Biochemist: The target is a TauD/TfdA-like domain-containing protein from Novosphingobium. Every binding effect discussed here is a computer prediction; none has been measured in a laboratory.
Target sequence: MKFRPLHCDFGVEVLDFDTRSGGTGAEISALRSAWEEHGLLLFRGGGALSPERQLEIAAWFGPPPPVDNTGKGDFVTVLHNDDAAGSVALPFHSDLTYTDHPIRGICLHAIALPQGPTSTTFVSGAAGWRSLTDDLKALVSGTTLRHKLDMFASGYDWPVFIAEHPTVLPHPRTGRPVLFVTEYHADRILELDEEQSRRVLDRLFAHLYAHSARYEHVWQLHDLLMIDNIALQHARTAQADPIAGERALQRVALAEATLDELVERARAQEQARAGA
Starting binder: GIFSKLFKVFLKGAASANRYLIRILKKKKVKIKVKFDEDSDDPDYVKIKIKFEDEDGNVIDTLNLKLPKELVKKHPERFGDFKKRLKEIEEELK

The two are predicted to dock like this:
Amino acid sequence: MKFRPLHCDFGVEVLDFDTRSGGTGAEISALRSAWEEHGLLLFRGGGALSPERQLEIAAWFGPPPPVDNTGKGDFVTVLHNDDAAGSVALPFHSDLTYTDHPIRGICLHAIALPQGPTSTTFVSGAAGWRSLTDDLKALVSGTTLRHKLDMFASGYDWPVFIAEHPTVLPHPRTGRPVLFVTEYHADRILELDEEQSRRVLDRLFAHLYAHSARYEHVWQLHDLLMIDNIALQHARTAQADPIAGERALQRVALAEATLDELVERARAQEQARAGA
Amino acid sequence: GIFSKLFKVFLKGAASANRYLIRILKKKKVKIKVKFDEDSDDPDYVKIKIKFEDEDGNVIDTLNLKLPKELVKKHPERFGDFKKRLKEIEEELK
């Protein structure tokens, strides 16, 4: 089993590994170590995986949620494109950072792809921290970032999701610092006034999302990605042409809570804020 | 269209997403016009129309939002913040 760099700062392609039948103890140990170090694993050329096999592979990196997140008894969700998902830019984010339980890892398997190229772009908050200037490191160390999601404009009677995390988050597995700041969900650095927070966040984004810091993953059919959702952020750039045909990604999340649990916790927090 | 879909994606995001949306629209030289409409023909919804205009003032896309009146009544502060957010975007693009 060999590893080929995807980007100078993060990510490796896994070579000489059979995704359909591999998984000796030694192989699993090497894959875990590579994921810890590089944050993104690509398996390419192994063909289609059953939902059960993808779940087995994902479970090498941490337990999946305790309940099926499809509501149909399946442990794997399929993300289908629609015109909005495929034709529109999706800004950089990590999943569920606006909750107390951000998703730990995401395993994606391309089971259908459209006629034209489609991609997902990644950046590393871990690499971003390592290369950050000393003045910005000093400025954000020990600060707290508020993350937010509000579905009010969509007409849903969901609570506002608000979560506060260290701006420089010790990675749960390694303790290594991650610049845990995403353009989609970052609301404010709490220790700074509004204008200062805006200026600092803009400098952090210019640094994190610099062209040289990006890995654009152009999907091939049956690609399998194992994504560290704490260390990495992901985005989709806008496509010039309409998506021709189905795009379907089979997804396993390494999560500690279900969406229903997170909604209920957010409702309780919102009521406590209003009732205080 | 593409601008209405983009706008809907960014409306779910936080303050930093709002600033990023403004930069995208400025780069593409797109302005917006926001109208808050009391929908007398629909007793259950507040309507908001957002027109996307090119450099010449042509309407190139439109976003029609419907918000349940019950939701707006339940959360007047959130509705106020939402209106303020839309007005800020409109002003920044002038």
């Amino acid at each position: 089993m060999k590893f080929r760099p995807l980007h100078c700062d993060f990510g490796v392609e896994v070579l000489d590994f059979d995704t359909r039948s591999g998984g000796t103890g030694a192989e699993i140990s090497a894959l875990r170590s590579a994921w810890e170090e590089h944050g993104l694993l690509l398996f390419r050329g192994g063909g289609a995986l059953s939902p059960e096999r993808q779940l087995e592979i994902a479970a090498w990196f941490g337990p999946p949620p305790p309940v099926d997140n499809t509501g149909k008894g399946d442990f794997v969700t399929v993300l289908h494109n629609d015109d909005a998902a495929g034709s529109v830019a999706l800004p950089f984010h990590s999943d569920l950072t606006y909750t107390d339980h951000p998703i730990r890892g995401i395993c994606l398997h391309a089971i259908a792809l459209p006629q034209g190229p489609t991609s997902t772009t990644f950046v590393s908050g871990a690499a971003g921290w390592r290369s950050l200037t000393d003045d910005l490191k000093a400025l954000v160390s020990g600060t707290t970032l508020r993350h937010k999601l509000d579905m009010f404009a969509s007409g849903y009677d969901w609570p506002v999701f608000i979560a506060e995390h260290p701006t420089v988050l010790p990675h749960p597995r390694t303790g290594r610092p991650v610049l845990f700041v995403t353009e989609y969900h970052a609301d404010r650095i709490l220790e700074l006034d509004e204008e200062q927070s805006r200026r600092v966040l803009d400098r952090l984004f210019a640094h994190l999302y610099a062209h040289s810091a990006r890995y654009e993953h152009v999907w091939q059919l049956h690609d399998l990605l194992m994504i560290d959702n704490i260390a990495l952020q992901h985005a989709r750039t806008a496509q010039a042409d309409p998506i021709a045909g189905e795009r379907a990604l089979q997804r396993v999340a390494l999560a500690e809570a279900t969406l229903d649990e997170l909604v209920e916790r957010a409702r309780a927090q919102e009521q406590a804020r209003a009732g205080a | 269209g593409i601008f209405s879909k983009l706008f809907k994606v960014f409306l779910k995001g936080a303050a930093s997403a709002n600033r990023y949306l403004i930069r995208i629209l400025k780069k593409k030289k797109v302005k917006i016009k926001v109208k808050f409409d009391e929908d007398s023909d629909d007793p259950d919804y507040v309507k908001i129309k957002i027109k996307f205009e090119d450099e010449d003032g042509n309407v190139i896309d439109t976003l029609n939002l419907k918000l349940p009146k019950e939701l707006v009544k339940k959360h007047p502060e959130r509705f106020g913040d939402f209106k303020k957010r839309l007005k800020e975007i409109e002003e920044e693009l002038k």
The first mutant carries A14G, in the loop after binder helix 1, and F79Y, on helix 4. Classify their combined effect on predicted binding: increased, decreased or unchanged?

Structural biologist: Increased, by the predictions, so both mutations carry forward. A14 touches target H185 and D187 and shares a backbone hydrogen bond with target Y184. G14 keeps only that bond, while Y79 stays against target F152 as F79 did. Perhaps the smaller residue suits this tight spot, but the two mutations aren't separated.

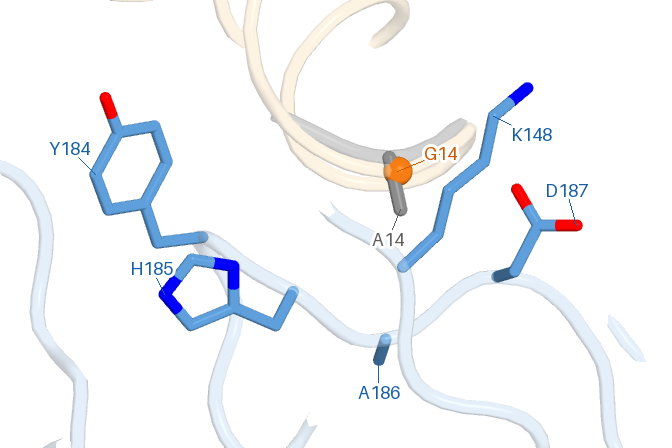
Close-up of A14G, with the old side chain gray, the new one orange and target residues K148, Y184, H185, A186 and D187 blue. Dashes in these pictures mark polar contacts in a single prediction; the text goes by what most predictions agree on, which may be fewer bonds.

Biochemist: Next, F10H on helix 1, A17L on helix 2, L67M on strand 3 and R78E on helix 4. Is this mutant's predicted binding to the target weaker than the incumbent's, or stronger?

Structural biologist: Much weaker, most likely; the incumbent stays. The model finds no reliable placement for this mutant, so its new contacts can't be read. In the incumbent, R78 forms a salt bridge with target D150, and its side chain hydrogen-bonds to the backbone of W158. E78 would probably repel D150, though three other mutations share the blame.

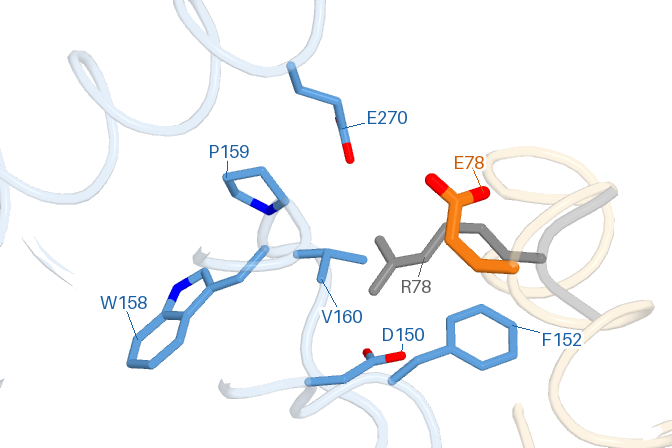
Close-up of R78E, laid onto the earlier design's pose, with target residues D150, F152, W158, P159, V160 and E270.

Biochemist: Now F10N on helix 1, R19Y and Y20W on helix 2, and K87E on helix 4. Is this mutant predicted to strengthen or weaken binding?

Structural biologist: Predicted to weaken it greatly, so none is kept. Again there is no trustworthy pose. F10 rests on target P91, R19 on R198 and Y20 on E183, while K87 has no steady contact. Polar N10 probably suits P91 less well than F10 does, but the loss can't be pinned on any one mutation.

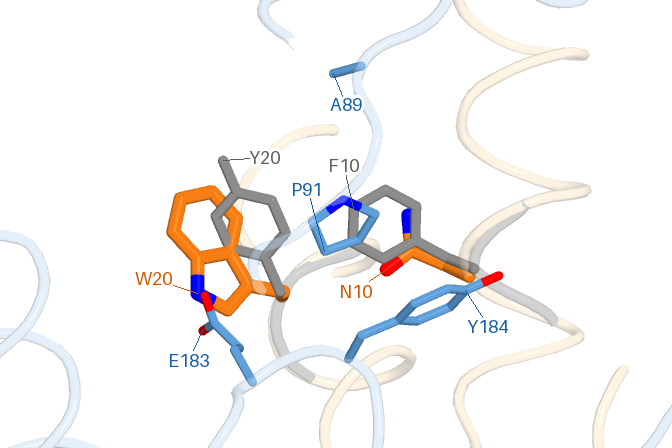
Close-up of Y20W and F10N, laid onto the earlier design's pose, with target residues A89, P91, E183 and Y184.

Biochemist: V9Q on helix 1 comes with K12P in the following loop. Should I prioritize this pair when choosing which binders to make?

Structural biologist: No, deprioritize it; predicted binding falls sharply, and the incumbent stands. V9 lies against target V88, L90 and Y184, and K12 touches M151 and pairs backbone to backbone with D150. The mutant has no dependable pose. Q9 may give up greasy contact, but the pair isn't split here.

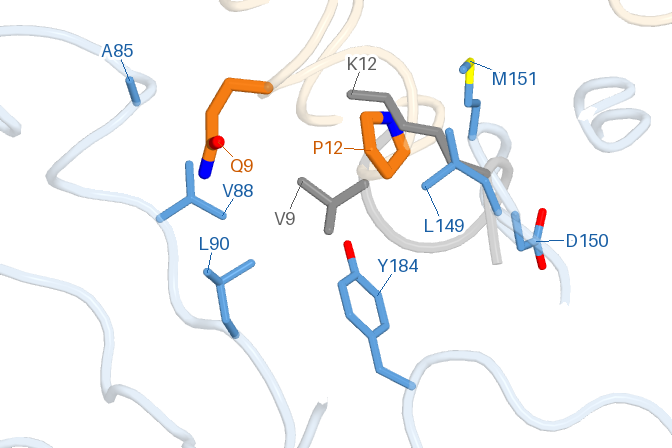
Close-up of K12P and V9Q, with target residues A85, V88, L90, L149, D150, M151 and Y184.

Biochemist: The next mutant has K5S on helix 1 and L71M on helix 3. Classify the predicted effect: increased, decreased or unchanged?

Structural biologist: Decreased, by a wide margin, so neither is adopted. K5 touches target A84 and V88; S5 instead hydrogen-bonds through its side chain to the backbone of D100. L71 covers F152, G155, Y156 and D157, but M71 reaches only F152. The whole binder sits differently, so these contacts show a changed pose rather than its cause.

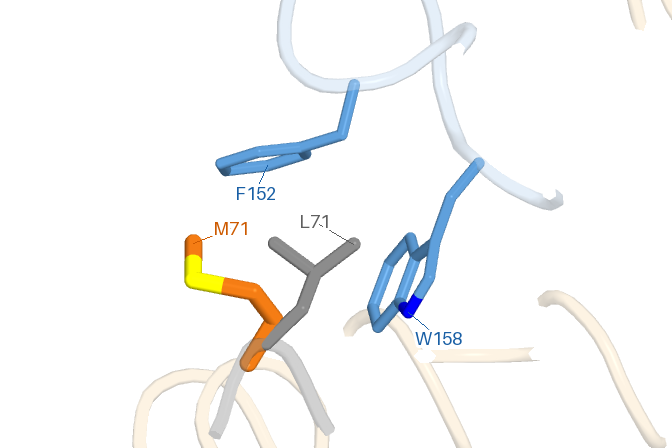
Close-up of L71M, with the old binder laid onto the new pose, and target residues F152 and W158.

Biochemist: V9Q and K12P return, now with I2Y at the start of helix 1 and Y20W on helix 2. Is predicted binding weaker than the incumbent's, or stronger?

Structural biologist: Stronger, most likely; all four carry forward. Y2 settles on target V88, and W20 spans A89, L90, P91 and E183, where Y20 touched only E183. Q9 keeps L90 and the backbone bond to Y184. P12 keeps its D150 pairing and adds L149. The larger aromatic surface may explain the predicted gain: V9Q and K12P do badly without I2Y and Y20W, though which partner matters is unresolved.

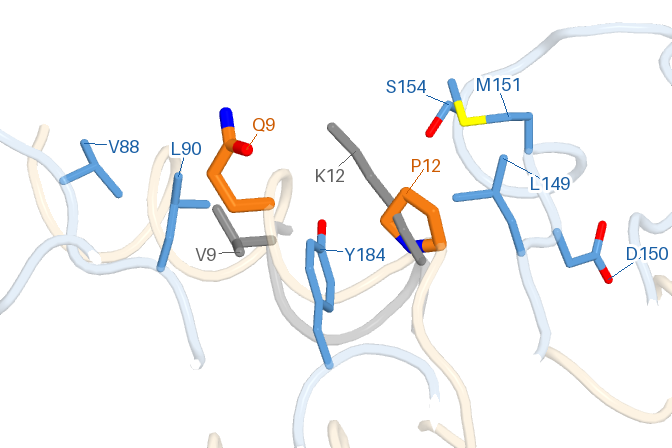
Close-up of K12P and V9Q, with target residues V88, L90, L149, D150, M151, S154 and Y184.

Biochemist: Q9G and L11V on helix 1 join L67F on strand 3 and F82V on helix 4. Is this mutant predicted to strengthen or weaken binding?

Structural biologist: Predicted to weaken it, so the incumbent stays. G9 keeps the backbone bond to target Y184 but loses L90. V11 has only a faint contact with A153, which L11 touches properly. F67 gains F152, and V82 still meets A153. Lost side-chain bulk at 9 and 11 is a plausible reason, not an isolated one.

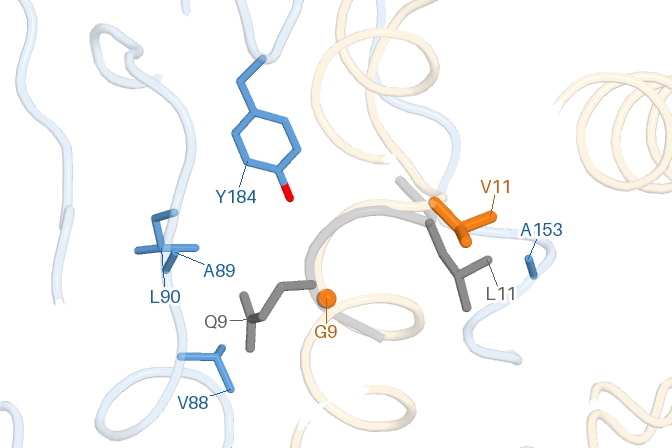
Close-up of Q9G and L11V, with target residues V88, A89, L90, A153 and Y184.

Biochemist: Consider Y2E and L6F on helix 1, S16A on helix 2 and L71F on helix 3. Should I prioritize this mutant?

Structural biologist: No, deprioritize it; predicted binding falls a long way, and nothing carries over. E2 loses target V88, and F6 leaves only a trace of L6's contact with A89. A16 still touches E183, A186 and F205, but lacks the side-chain hydrogen bond S16 makes to the A186 backbone. F71 keeps F152 alone. Swapping an aromatic for a charge beside V88 probably hurts, among other losses.

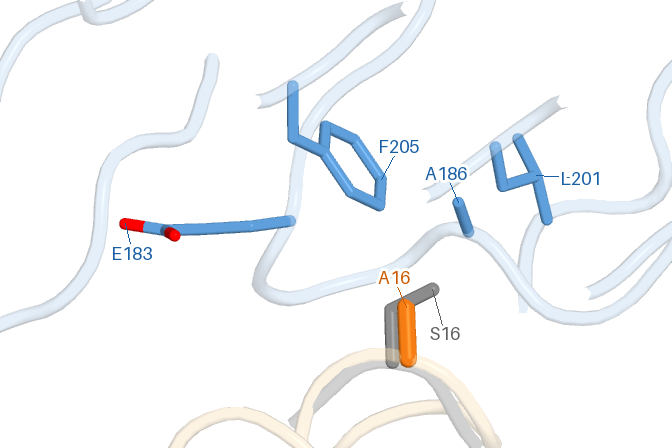
Close-up of S16A, with target residues E183, A186, L201 and F205.

Biochemist: A17E and R23Q on helix 2 come with K74F on helix 3 and F82Y on helix 4. Classify the predicted effect on binding.

Structural biologist: Decreased, and severely; the incumbent holds. No pose is reliable. In the incumbent, A17 pairs through its backbone with target E183 and touches Y184, R23 forms a salt bridge with E183, and K74 forms one with D157. E17 puts a negative charge near E183, while Q23 and F74 remove positive ones. Charge is the likely problem, though F82Y is in the mix too.

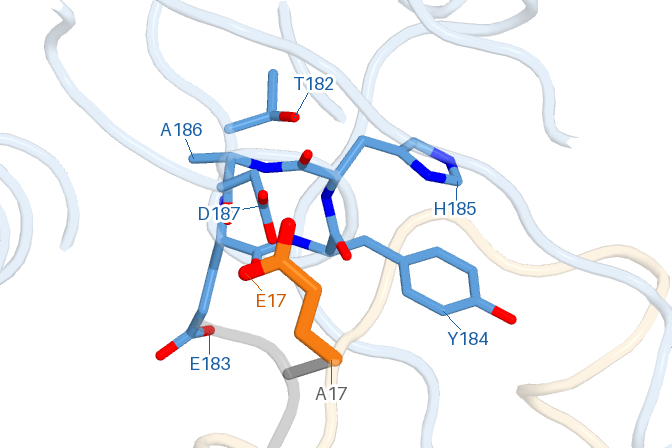
Close-up of A17E, laid onto the earlier design's pose, with target residues T182, E183, Y184, H185, A186 and D187.

Biochemist: R19K and R23P on helix 2, V72M on helix 3 and R78F on helix 4 make the next mutant. Is its predicted binding weaker than the incumbent's, or stronger?

Structural biologist: Far weaker, most likely, so all four are dropped. The pose can't be trusted. R19 bridges target D202, R23 bridges E183 and R78 bridges D150; V72 makes only slight contact with F152. K19 keeps its charge, but P23 and F78 can't replace theirs. That may matter most, and proline can also disrupt a helix.

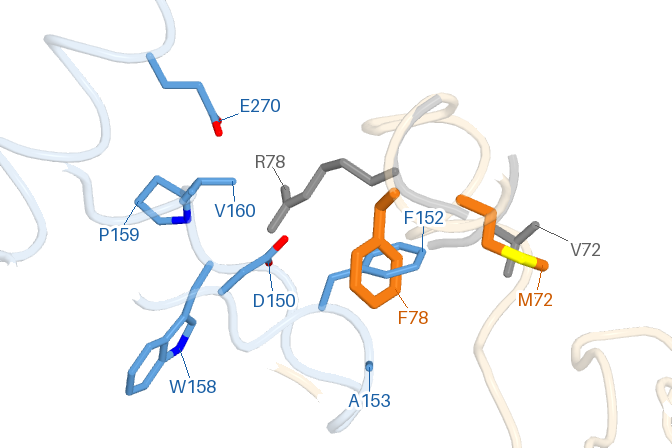
Close-up of R78F and V72M, laid onto the earlier design's pose, with target residues D150, F152, A153, W158, P159, V160 and E270.

Biochemist: Then Y2R, Q9M and F10Y on helix 1, with G14V in the loop. Is this mutant predicted to strengthen or weaken binding?

Structural biologist: Predicted to weaken it greatly, so the incumbent remains. Some contacts actually grow: M9 adds target V88, Y10 reaches P91 and the A89 backbone, and V14 touches K148, H185, A186 and D187. But R2 loses V88, and G14's backbone bond to Y184 disappears. The bulk of V14 may disturb the loop; added contacts don't guarantee a better prediction.

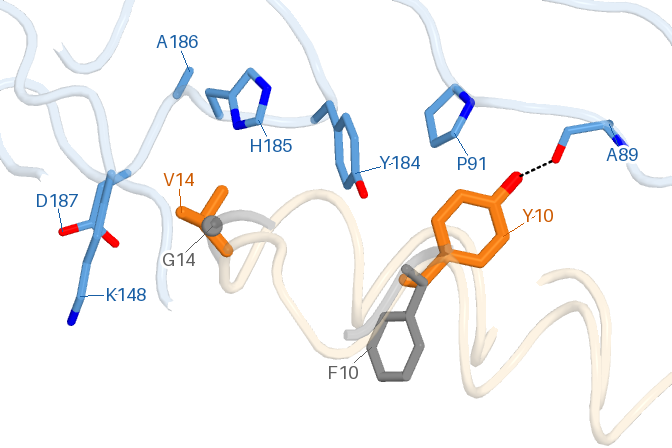
Close-up of G14V and F10Y, with target residues A89, P91, K148, Y184, H185, A186 and D187.

Biochemist: What about G13E in the loop, S16K on helix 2, and R78V with Y79V on helix 4? Should I prioritize this mutant?

Structural biologist: No, deprioritize it; predicted binding drops steeply, and none is retained. There is no credible pose to inspect. S16 sits among target E183, A186 and F205, R78 bridges D150, and Y79 lies on F152. V78 cannot form that salt bridge, a likely contributor alongside the other three mutations.

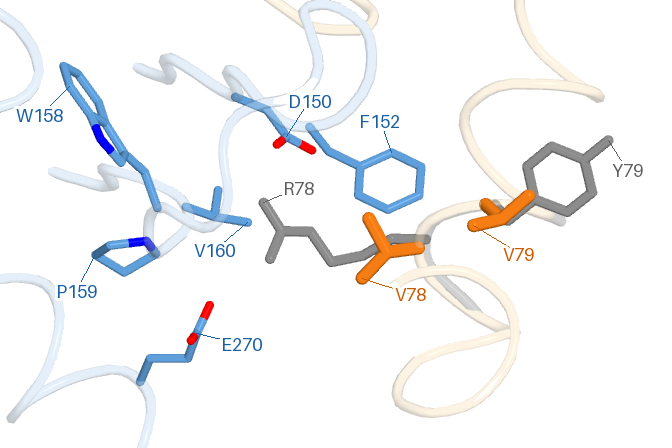
Close-up of R78V and Y79V, laid onto the earlier design's pose, with target residues D150, F152, W158, P159, V160 and E270.

Biochemist: Y2K and L11W on helix 1, L71Q on helix 3 and R78N on helix 4 come next. Classify the predicted effect.

Structural biologist: Decreased, again by a large amount; the incumbent stays. K2 loses target V88, W11 leaves A153 for a marginal contact with D150, and Q71 keeps only D157. N78 hydrogen-bonds to E270 but gives up D150, F152, V160 and W158. Neutral, shorter N78 is probably a poor stand-in for arginine, though all four sites lose contacts.

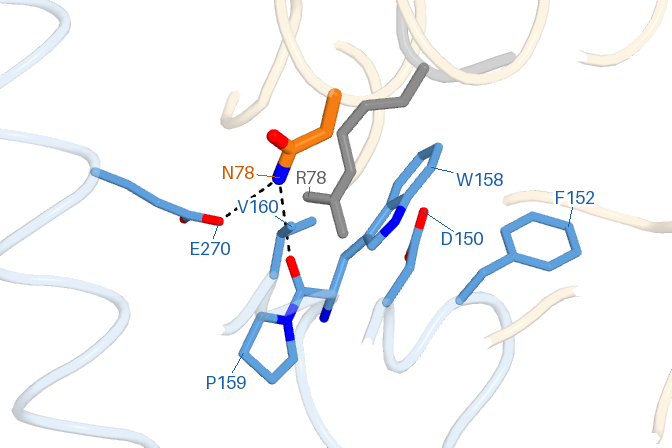
Close-up of R78N, with target residues D150, F152, W158, P159, V160 and E270.

Biochemist: L6I on helix 1, G14I in the loop, L65S on strand 3 and F82Q on helix 4. Is this mutant's predicted binding weaker than the incumbent's, or stronger?

Structural biologist: Much weaker, most likely, and nothing is kept. No confident placement emerges. L6 touches target A89, G14 pairs with the Y184 backbone, F82 meets A153, and L65 has no steady target contact. Bulky I14 may crowd the loop, and polar Q82 may suit A153 poorly, but neither is tested alone.

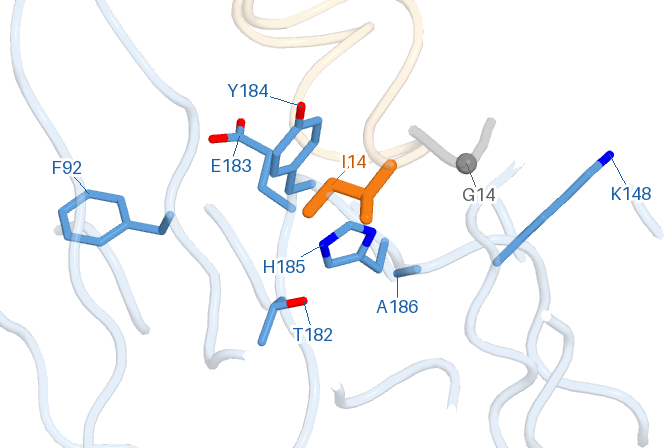
Close-up of G14I, laid onto the earlier design's pose, with target residues F92, K148, T182, E183, Y184, H185 and A186.

Biochemist: L6V and L11F on helix 1 pair up with S16L and R19S on helix 2. Is this mutant predicted to strengthen or weaken binding?

Structural biologist: Predicted to weaken it greatly, so the incumbent stands. The pose is unreliable here too. L6 touches target A89 and L11 touches A153. L16 cannot make S16's side-chain hydrogen bond to the A186 backbone, and S19 cannot make R19's salt bridge to D202. Those polar losses are reasonable suspects, not proven ones.

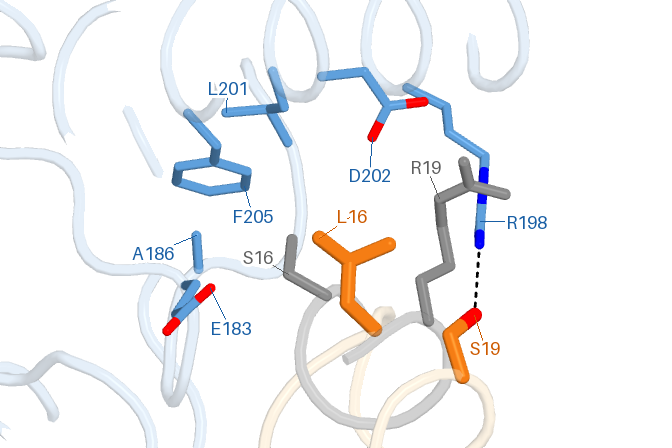
Close-up of S16L and R19S, with target residues E183, A186, R198, L201, D202 and F205.

Biochemist: P12K restores the original loop residue, alongside I48V on strand 2. Should I prioritize this mutant?

Structural biologist: No, deprioritize it; predicted binding falls, and P12 stays. K12 retains target M151 and the backbone pairing with D150 but loses L149. Residue 48 has no steady target contact either way, so position 12 is the likelier cause. Proline's rigidity may help hold the loop.

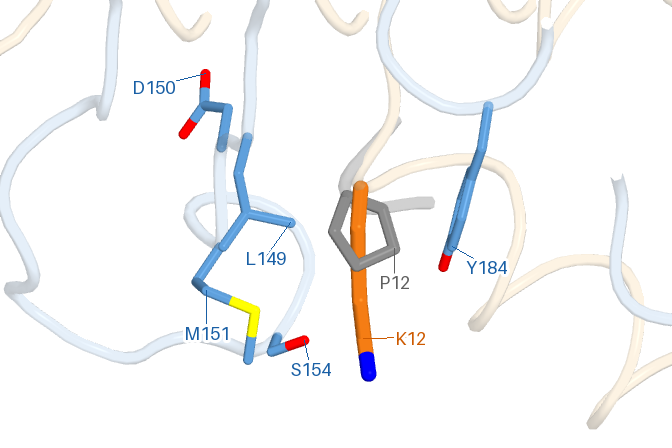
Close-up of P12K, with target residues L149, D150, M151, S154 and Y184.

Biochemist: Now L6M and F10T on helix 1, with E77D and F82L on helix 4. Classify the predicted effect on binding.

Structural biologist: Increased, so all four carry forward. M6 shifts from target A89 to V88, T10 rests on P91 where F10 had only a loose touch on Y184, and L82 covers F152 as well as A153. Residue 77 has no steady contact before or after. The wider nonpolar cover from L82 may explain part of the predicted gain, but credit belongs to the set.

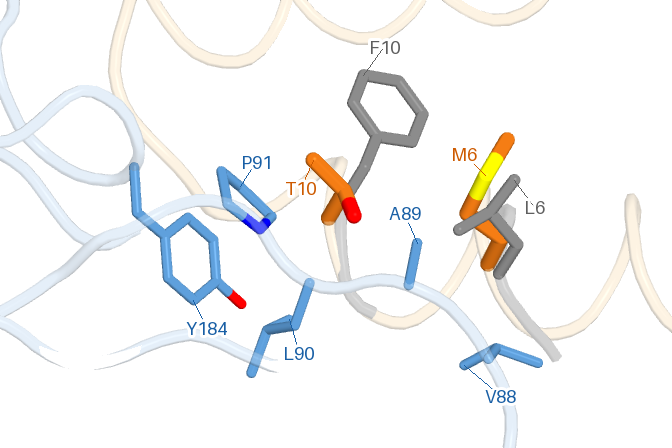
Close-up of L6M and F10T, with target residues V88, A89, L90, P91 and Y184.

Biochemist: Which design finishes best, and what does this target want from a binder?

Structural biologist: That last mutant is the best overall, predicted to bind far more strongly than the start. It combines I2Y, L6M, V9Q, F10T, K12P, A14G, Y20W, E77D, F79Y and F82L.
Final binder: GYFSKMFKQTLPGGASANRWLIRILKKKKVKIKVKFDEDSDDPDYVKIKIKFEDEDGNVIDTLNLKLPKELVKKHPDRYGDLKKRLKEIEEELK

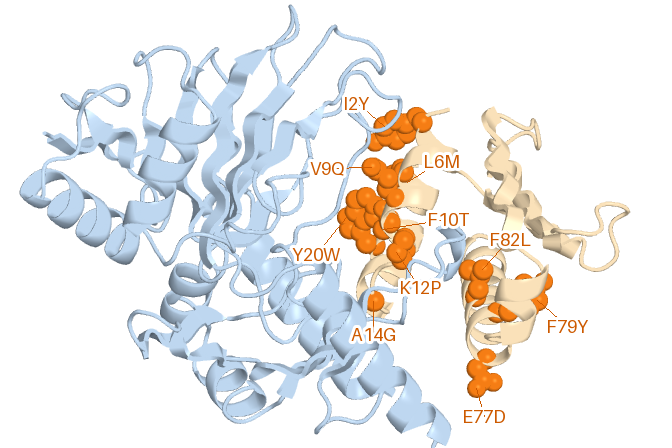
The whole final complex, with the target pale blue, the binder pale orange and the side chains that differ from the start shown as orange spheres.

Structural biologist: The predictions favor three things. First, nonpolar cover: Y2 and M6 on target V88, W20 across A89 to P91, L11 on A153, and L67, L71 and L82 around F152. Charges at 2, and every replacement tried at 11 or 71, appear only in losing mutants.

Second, matched charge: R78 facing D150, R19 facing D202, R23 facing E183 and K74 facing D157. E, F, V and N at 78 all sit in mutants predicted to do far worse. Even R19K does, though in mixed company.

Third, a compact turn: P12, G14 and S16, beside D150, Y184 and A186. Avoid V or I at 14, and A, K or L at 16. The case for P12 is firmest, but only with Y2 and W20 present. Most other lessons come from mutations made together, so treat them as leads to test singly.